# A minibinder against a bacterial CheW-like domain-containing protein

Target sequence: MPGADPDRVVVWRAGEAVLALPVESVIEVAEPGGDGRVRSRAGPLEPMDLPGLPPDAPRWAVVVRARRGAVALAADSVEGVTGAGPVESAPGWLGPMARDHLRGLVRLTDGRIAAVPALEDLPTSS

Starting binder sequence: MEELVKEAKEIVKEVRKLFRKYDKEDPEIVEMAITVFNAYSGGPRRKIKRAAKDGKLSKKEAKEILKEFKDFAKEIVEGVKEEVKRRRRKRRR

Predicted structure:
Amino acid sequence: MPGADPDRVVVWRAGEAVLALPVESVIEVAEPGGDGRVRSRAGPLEPMDLPGLPPDAPRWAVVVRARRGAVALAADSVEGVTGAGPVESAPGWLGPMARDHLRGLVRLTDGRIAAVPALEDLPTSS
Amino acid sequence: MEELVKEAKEIVKEVRKLFRKYDKEDPEIVEMAITVFNAYSGGPRRKIKRAAKDGKLSKKEAKEILKEFKDFAKEIVEGVKEEVKRRRRKRRR
């Protein structure tokens, strides 16, 4: 529902996924090194695909502030920061697995919908 | 292990075929379902493919990952079908 300032989100792609997180949740965007690890301000991190599976040679990583520490999310590309509406809970008809793994869905100002991952359930990289 | 990779690909194909079927009738439902499905379909496919290359994942573990992916896909497919049906009923009133 519009009525407040639009939220700002970082948008990235992984395979065919369109994913987003509020800018406040993102520490940095980094390139994995030759060993596949991201050298972050929070130390070395192993990138992951959702729901926490190791990727196959990701081009980028979105380093995020999760409950238990920093986590690197694998990305094929990072589109940048854009405006978005409020994060809406995933509809119940999508099933309990979607509800458990997603914070919700968000409408971007360009008209697309992005999935907003739940950060609480992500395993800590190391 | 190649059979499991093939099965994962077939699951994606079947789900996308269903989404195309309903896209004209309820594009909003399909848009949400596609977004959620795409967010979580890549990981299991890559994990099984990687395990086939390096052999670190047992066949049993790979089957468990595939089963979870199949259950996820089934939940989304059934959810789409039921929501489309629910909206049809509302329109007839």

The structures, and the effect of each change on binding, were inferred by computation rather than measured.

## Helix 2 and the target's nonpolar face

Per the predictions, M32L with Y40L appeared to boost binding greatly, and this candidate became the template. In binder helix 2, Y40 had lain against target L50, P51, H101 and L102, hydrogen-bonding to the H101 backbone. L40 gave up that bond and nestled among target L50, M97 and L102, while L32 kept M32's contact with target W93. Leucine may suit these greasy surroundings better than tyrosine, though neither change was tested alone.

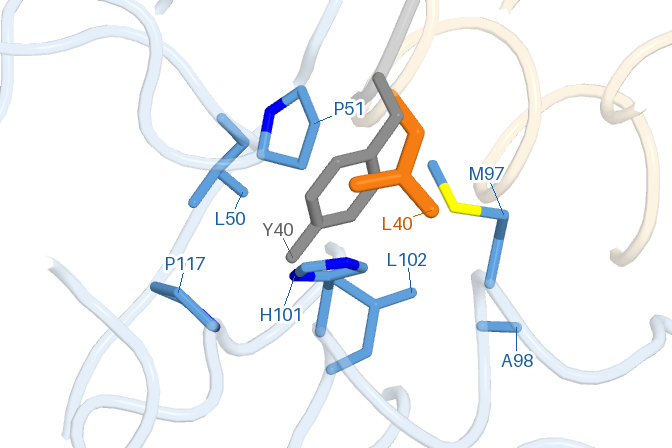
Y40L near target L50, M97, H101 and L102, with the old side chain gray, the new one orange and target residues blue. Here and below, any dashes link polar atoms that lie close in one sampled model; the text goes by what most predictions agree on, which may be fewer bonds.

It seemed that V36W with L40M left predicted affinity lower, so the template stayed. Binder V36 had touched target L94, L102 and L105; tryptophan left L105 and spread toward M97, A98 and H101. M40 lost target L102 but reached P51 and H101. The larger pair may have crowded a patch that compact residues already filled.

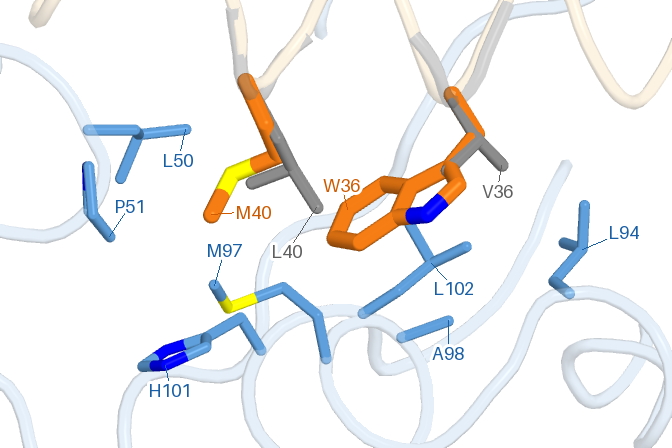
V36W and L40M beside target L50, L94, M97, H101 and L102.

## Along helix 2 and the target's loops

G42H with K47A versus the template, in predicted binding: advantage to the candidate, which became the new template. Binder G42 had made no consistent contact, whereas histidine rested on target A14 and D49. Position 47 stayed at the fringe of the interface. Binder R46 switched its salt bridge from target D49 to D76, R50 traded a salt bridge with target D56 for a hydrogen bond to the P55 backbone, and I65 met target L53. The added surface, or replacing glycine in a helix, may have helped, but the credit could not be divided.

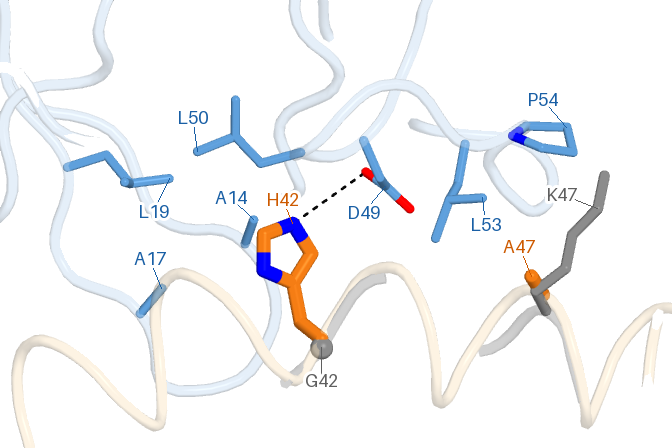
G42H and K47A near target A14, D49, L53 and P54.

With R46S and E61R, the binder likely ranked alongside the template in affinity, and neither change was kept. Serine gave up the salt bridge to target D76, and R61 in binder helix 3 only grazed target L53. That bridge therefore seemed dispensable.

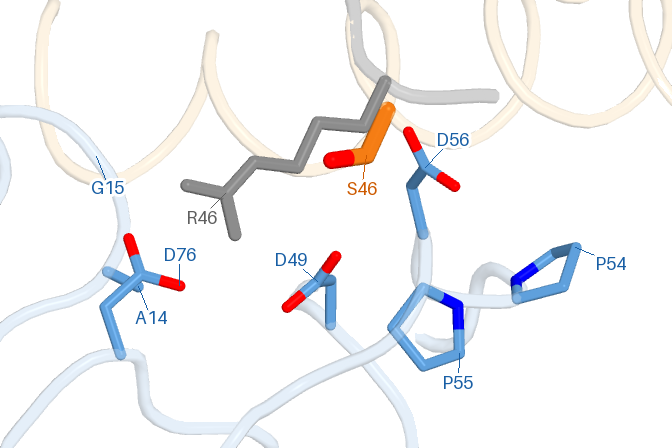
R46S near target D49, D56 and D76.

Next came A39M with A47I: predicted binding worsened, and the pair was dropped. Binder A39 had only brushed target A17, L19, L50 and A115. Methionine pressed against L19, L50, H101, L102, A115 and P117, and binder I47 met target P54. However, binder L40 lost target L50 and L102, and V36 lost L105, suggesting that bulk at 39 displaced well-seated neighbors.

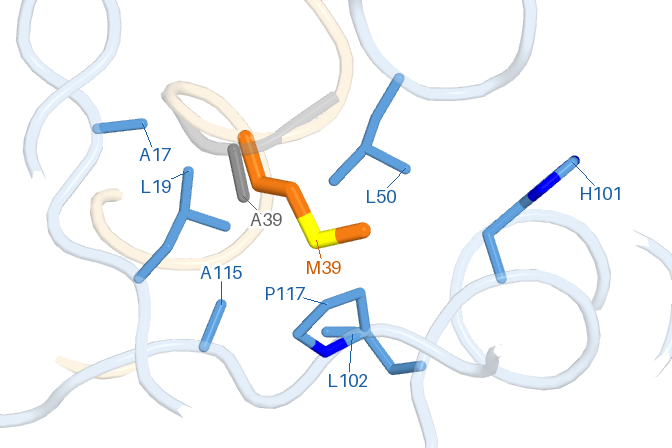
A39M among target L19, L50, L102, A115 and P117.

The I29A and K53R candidate showed essentially unchanged computed binding and was not kept. Binder A29 still touched target W93, and R53 preserved lysine's salt bridge to target D56. Position 29 apparently did not need a large side chain.

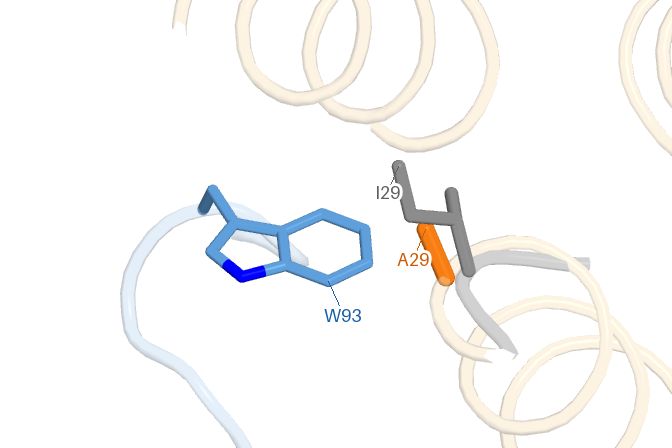
I29A beside target W93.

Per the predictions, P44F with R50Y appeared neutral for binding, leaving the template in place. Binder F44 extended proline's contact with target L53 to P51 and M97. Binder Y50 stayed against target D56 but lost the hydrogen bond to the P55 backbone. A gain and a loss may have cancelled, or neither mattered much.

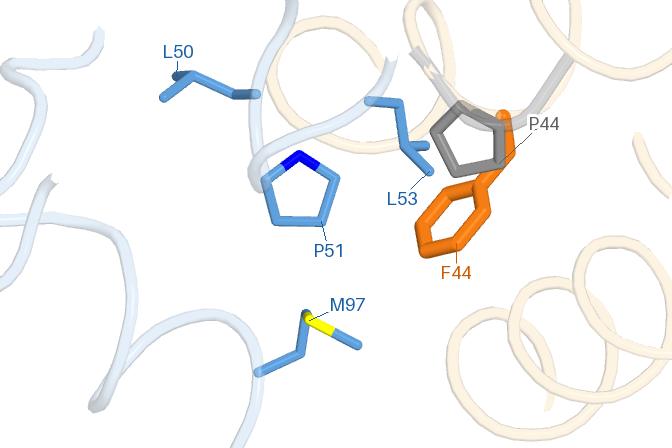
P44F near target P51, L53 and M97.

It seemed that K49R with K53R left predicted affinity about where it was, so neither was adopted. Binder position 49 made no lasting target contact with either residue, and position 53 again paired with target D56. Both changes preserved charge, which fit the outcome.

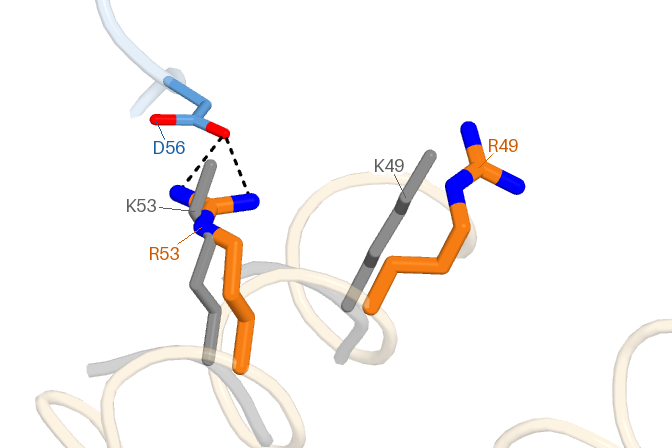
K49R and K53R with target D56.

## Around target R107, W93 and E16

E31R with E75K versus the template, in predicted binding: a tie, and the template stayed. Binder E31 had formed a salt bridge with target R107. Arginine put like charges together, but hydrogen-bonded to the target G111 backbone and kept touching I113, while binder E28 took over the bridge, perhaps compensating. In helix 3, K75 rested on target P96 as glutamate had.

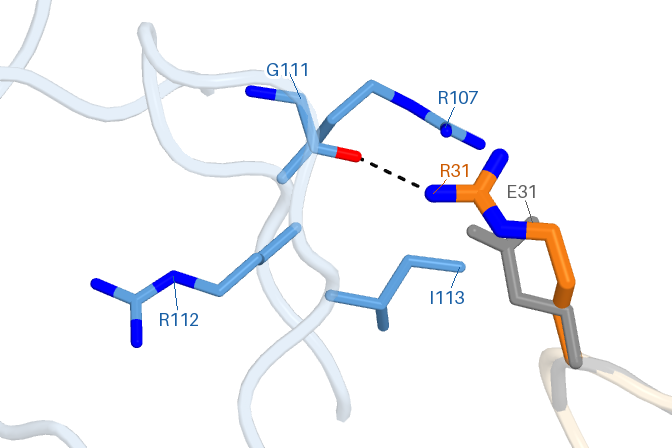
E31R near target R107, G111 and I113.

With L32I and F72M, the binder likely ranked level with the template in affinity, and the pair was set aside. In the template, binder L32 touched target W93 and L105; isoleucine added P91. Binder M72 replaced phenylalanine against target M97, while L40 shifted from target L50 and M97 toward A98. Both sites seemed to accept another hydrophobic residue.

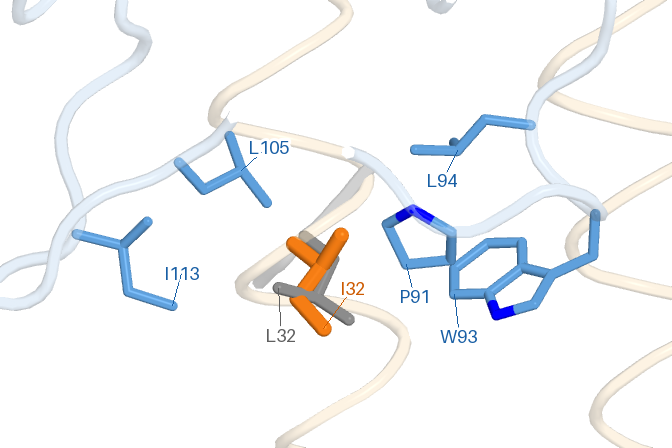
L32I beside target P91, W93 and L105.

For A39S with R46H, predicted binding held, and the template was retained. Serine, like alanine, only skimmed the target around A17, L19 and A115, consistent with a site suited to small residues. Binder H46 lay against target D56 instead of bridging to D76, again suggesting that the bridge was optional.

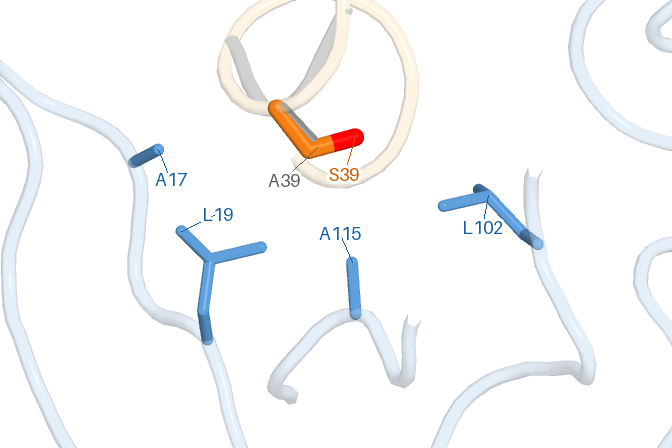
A39S near target A17, L19, L102 and A115.

The R16K and F72L candidate showed about the same computed binding and was not carried forward. In binder helix 1, lysine maintained the salt bridge to target E16, and in helix 3, L72 still met target M97. Binder L40 lost target L50 and M97 here without an evident penalty, so such losses alone did not explain outcomes.

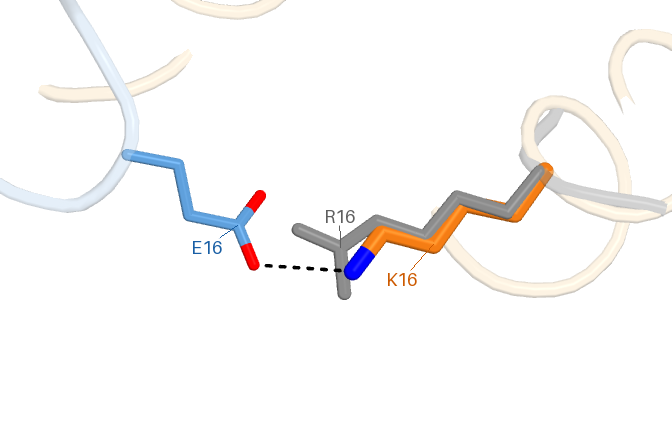
R16K beside target E16.

Per the predictions, L32I with R50H appeared to make little difference to binding, and the template stood. Binder I32 again added target P91. Binder H50 hydrogen-bonded to target D56 instead of the P55 backbone, and R46 formed a salt bridge with target D49. This polar edge seemed to allow several equivalent arrangements.

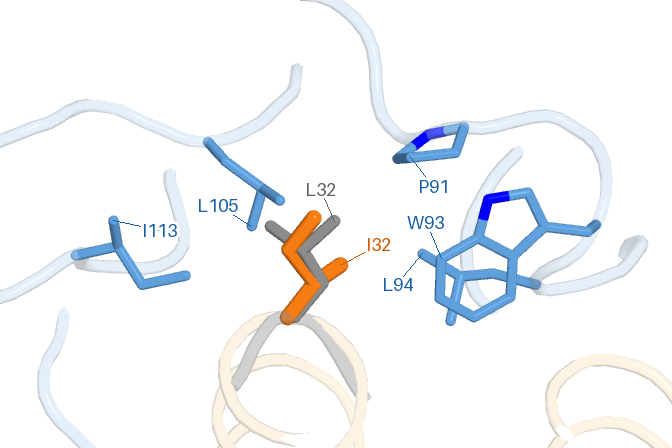
L32I near target P91, W93 and L105.

It seemed that N38E with K53E left predicted affinity much as before, and both were discarded. Binder E38 lay on target E16 and A17 as asparagine had, but binder R16 lost its bridge to E16. Binder E53 replaced a salt bridge with a like charge near target D56. The contacts did not explain this tolerance, though water can screen charges on exposed loops.

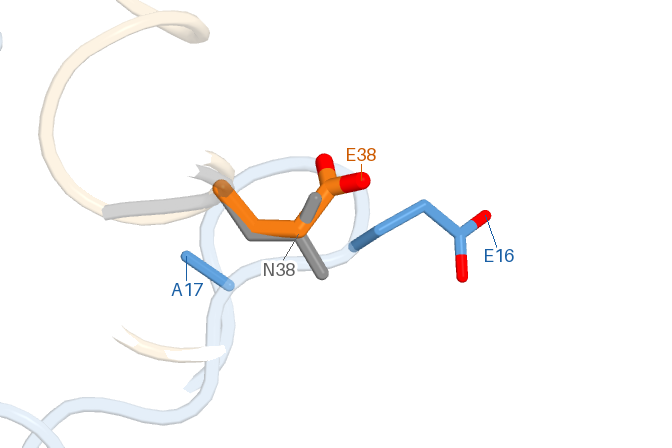
N38E beside target E16 and A17.

## The target's strands and the flank of W93

A39I with V80F versus the template, in predicted binding: advantage to the template, which was kept. Binder I39 pressed on target A17, L19, L50, L102 and A115, and F80 in helix 3 turned a glancing contact with target W93 into a firm one. Meanwhile binder T35 lost target A114 and A115, and L40 lost L50. As with methionine, bulk at 39 may have unseated helix 2, although V80F could have contributed.

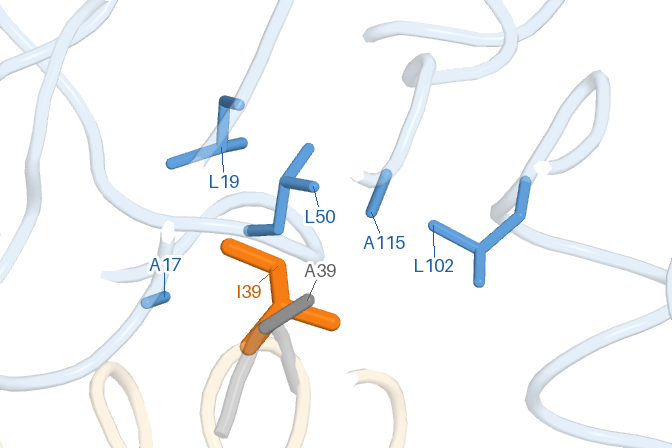
A39I among target A17, L19, L50, L102 and A115.

With A39S and E75V, the binder likely ranked beside the template in affinity, so nothing was adopted. Binder S39 again made only light contact. V75 loosened glutamate's contact with target P96, while binder I76 met target L94. Position 75 apparently had no need for a negative charge.

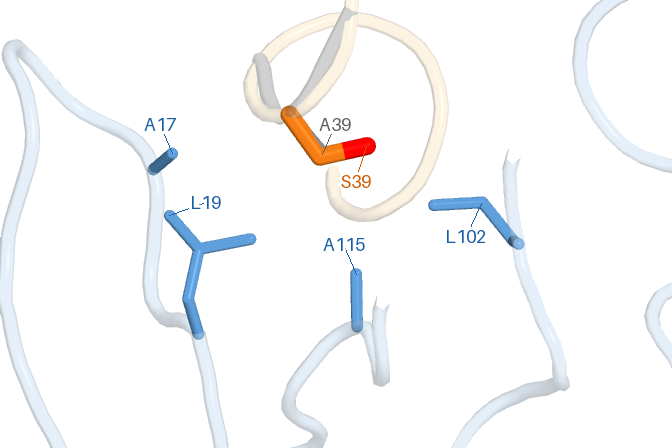
A39S beside target A17, L19, L102 and A115.

For I29Q with K53E, predicted binding held and the template remained. Binder Q29 still lay against target W93, now joined by binder A33. E53 again put a like charge near target D56 without an evident cost, suggesting that the original salt bridge contributed little.

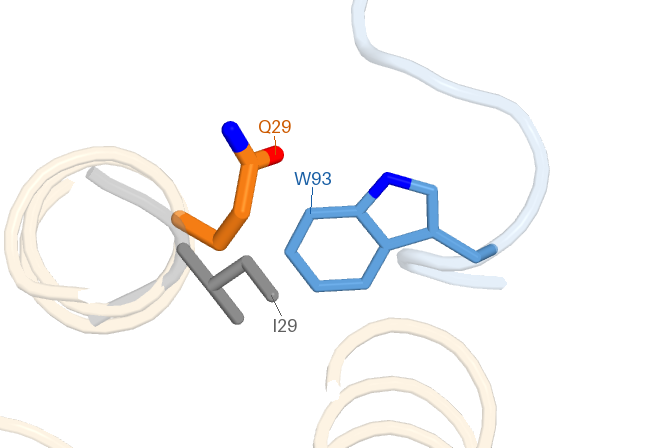
I29Q beside target W93.

## What this target wants from a binder

The best design carried M32L, Y40L, G42H and K47A. It was predicted to bind far better than the start, with a confidently modelled interface.

Final binder sequence: MEELVKEAKEIVKEVRKLFRKYDKEDPEIVELAITVFNALSHGPRRAIKRAAKDGKLSKKEAKEILKEFKDFAKEIVEGVKEEVKRRRRKRRR

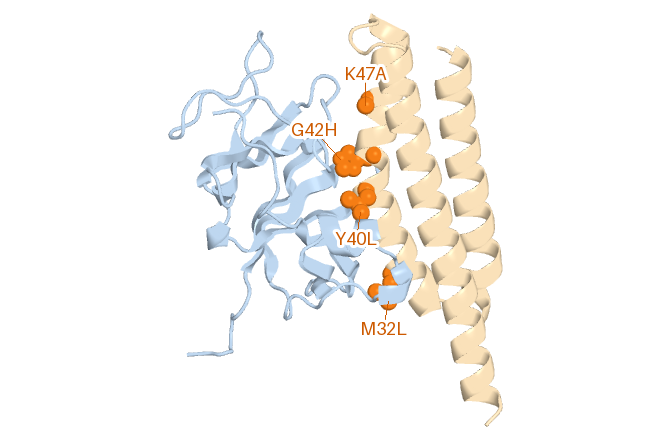
The whole final complex, with the target pale blue, the binder pale orange and side chains that differ from the start shown as orange spheres.

The predictions favored a helix 2 that lay closely against the target with modest, mostly nonpolar side chains: leucine or isoleucine at 32 against target W93 and L105, valine at 36 against L94, L102 and L105, and leucine at 40 against L50, M97 and L102. Binder T35 covered target I113, A114 and A115, and position 39 did best with alanine or serine. Histidine at 42, against target A14 and D49, was favored together with alanine at 47. In helix 3, phenylalanine, methionine and leucine all served at 72 against target M97.

The rim was permissive. Binder position 29 accepted small or polar residues, and the salt bridges from 31, 46 and 53 could be disrupted with little predicted effect. What the predictions disfavored was added bulk in the middle of helix 2: methionine or isoleucine at 39, and tryptophan at 36 with methionine at 40. Although each came paired with another change, these candidates all gained contacts locally and were still expected to bind less well.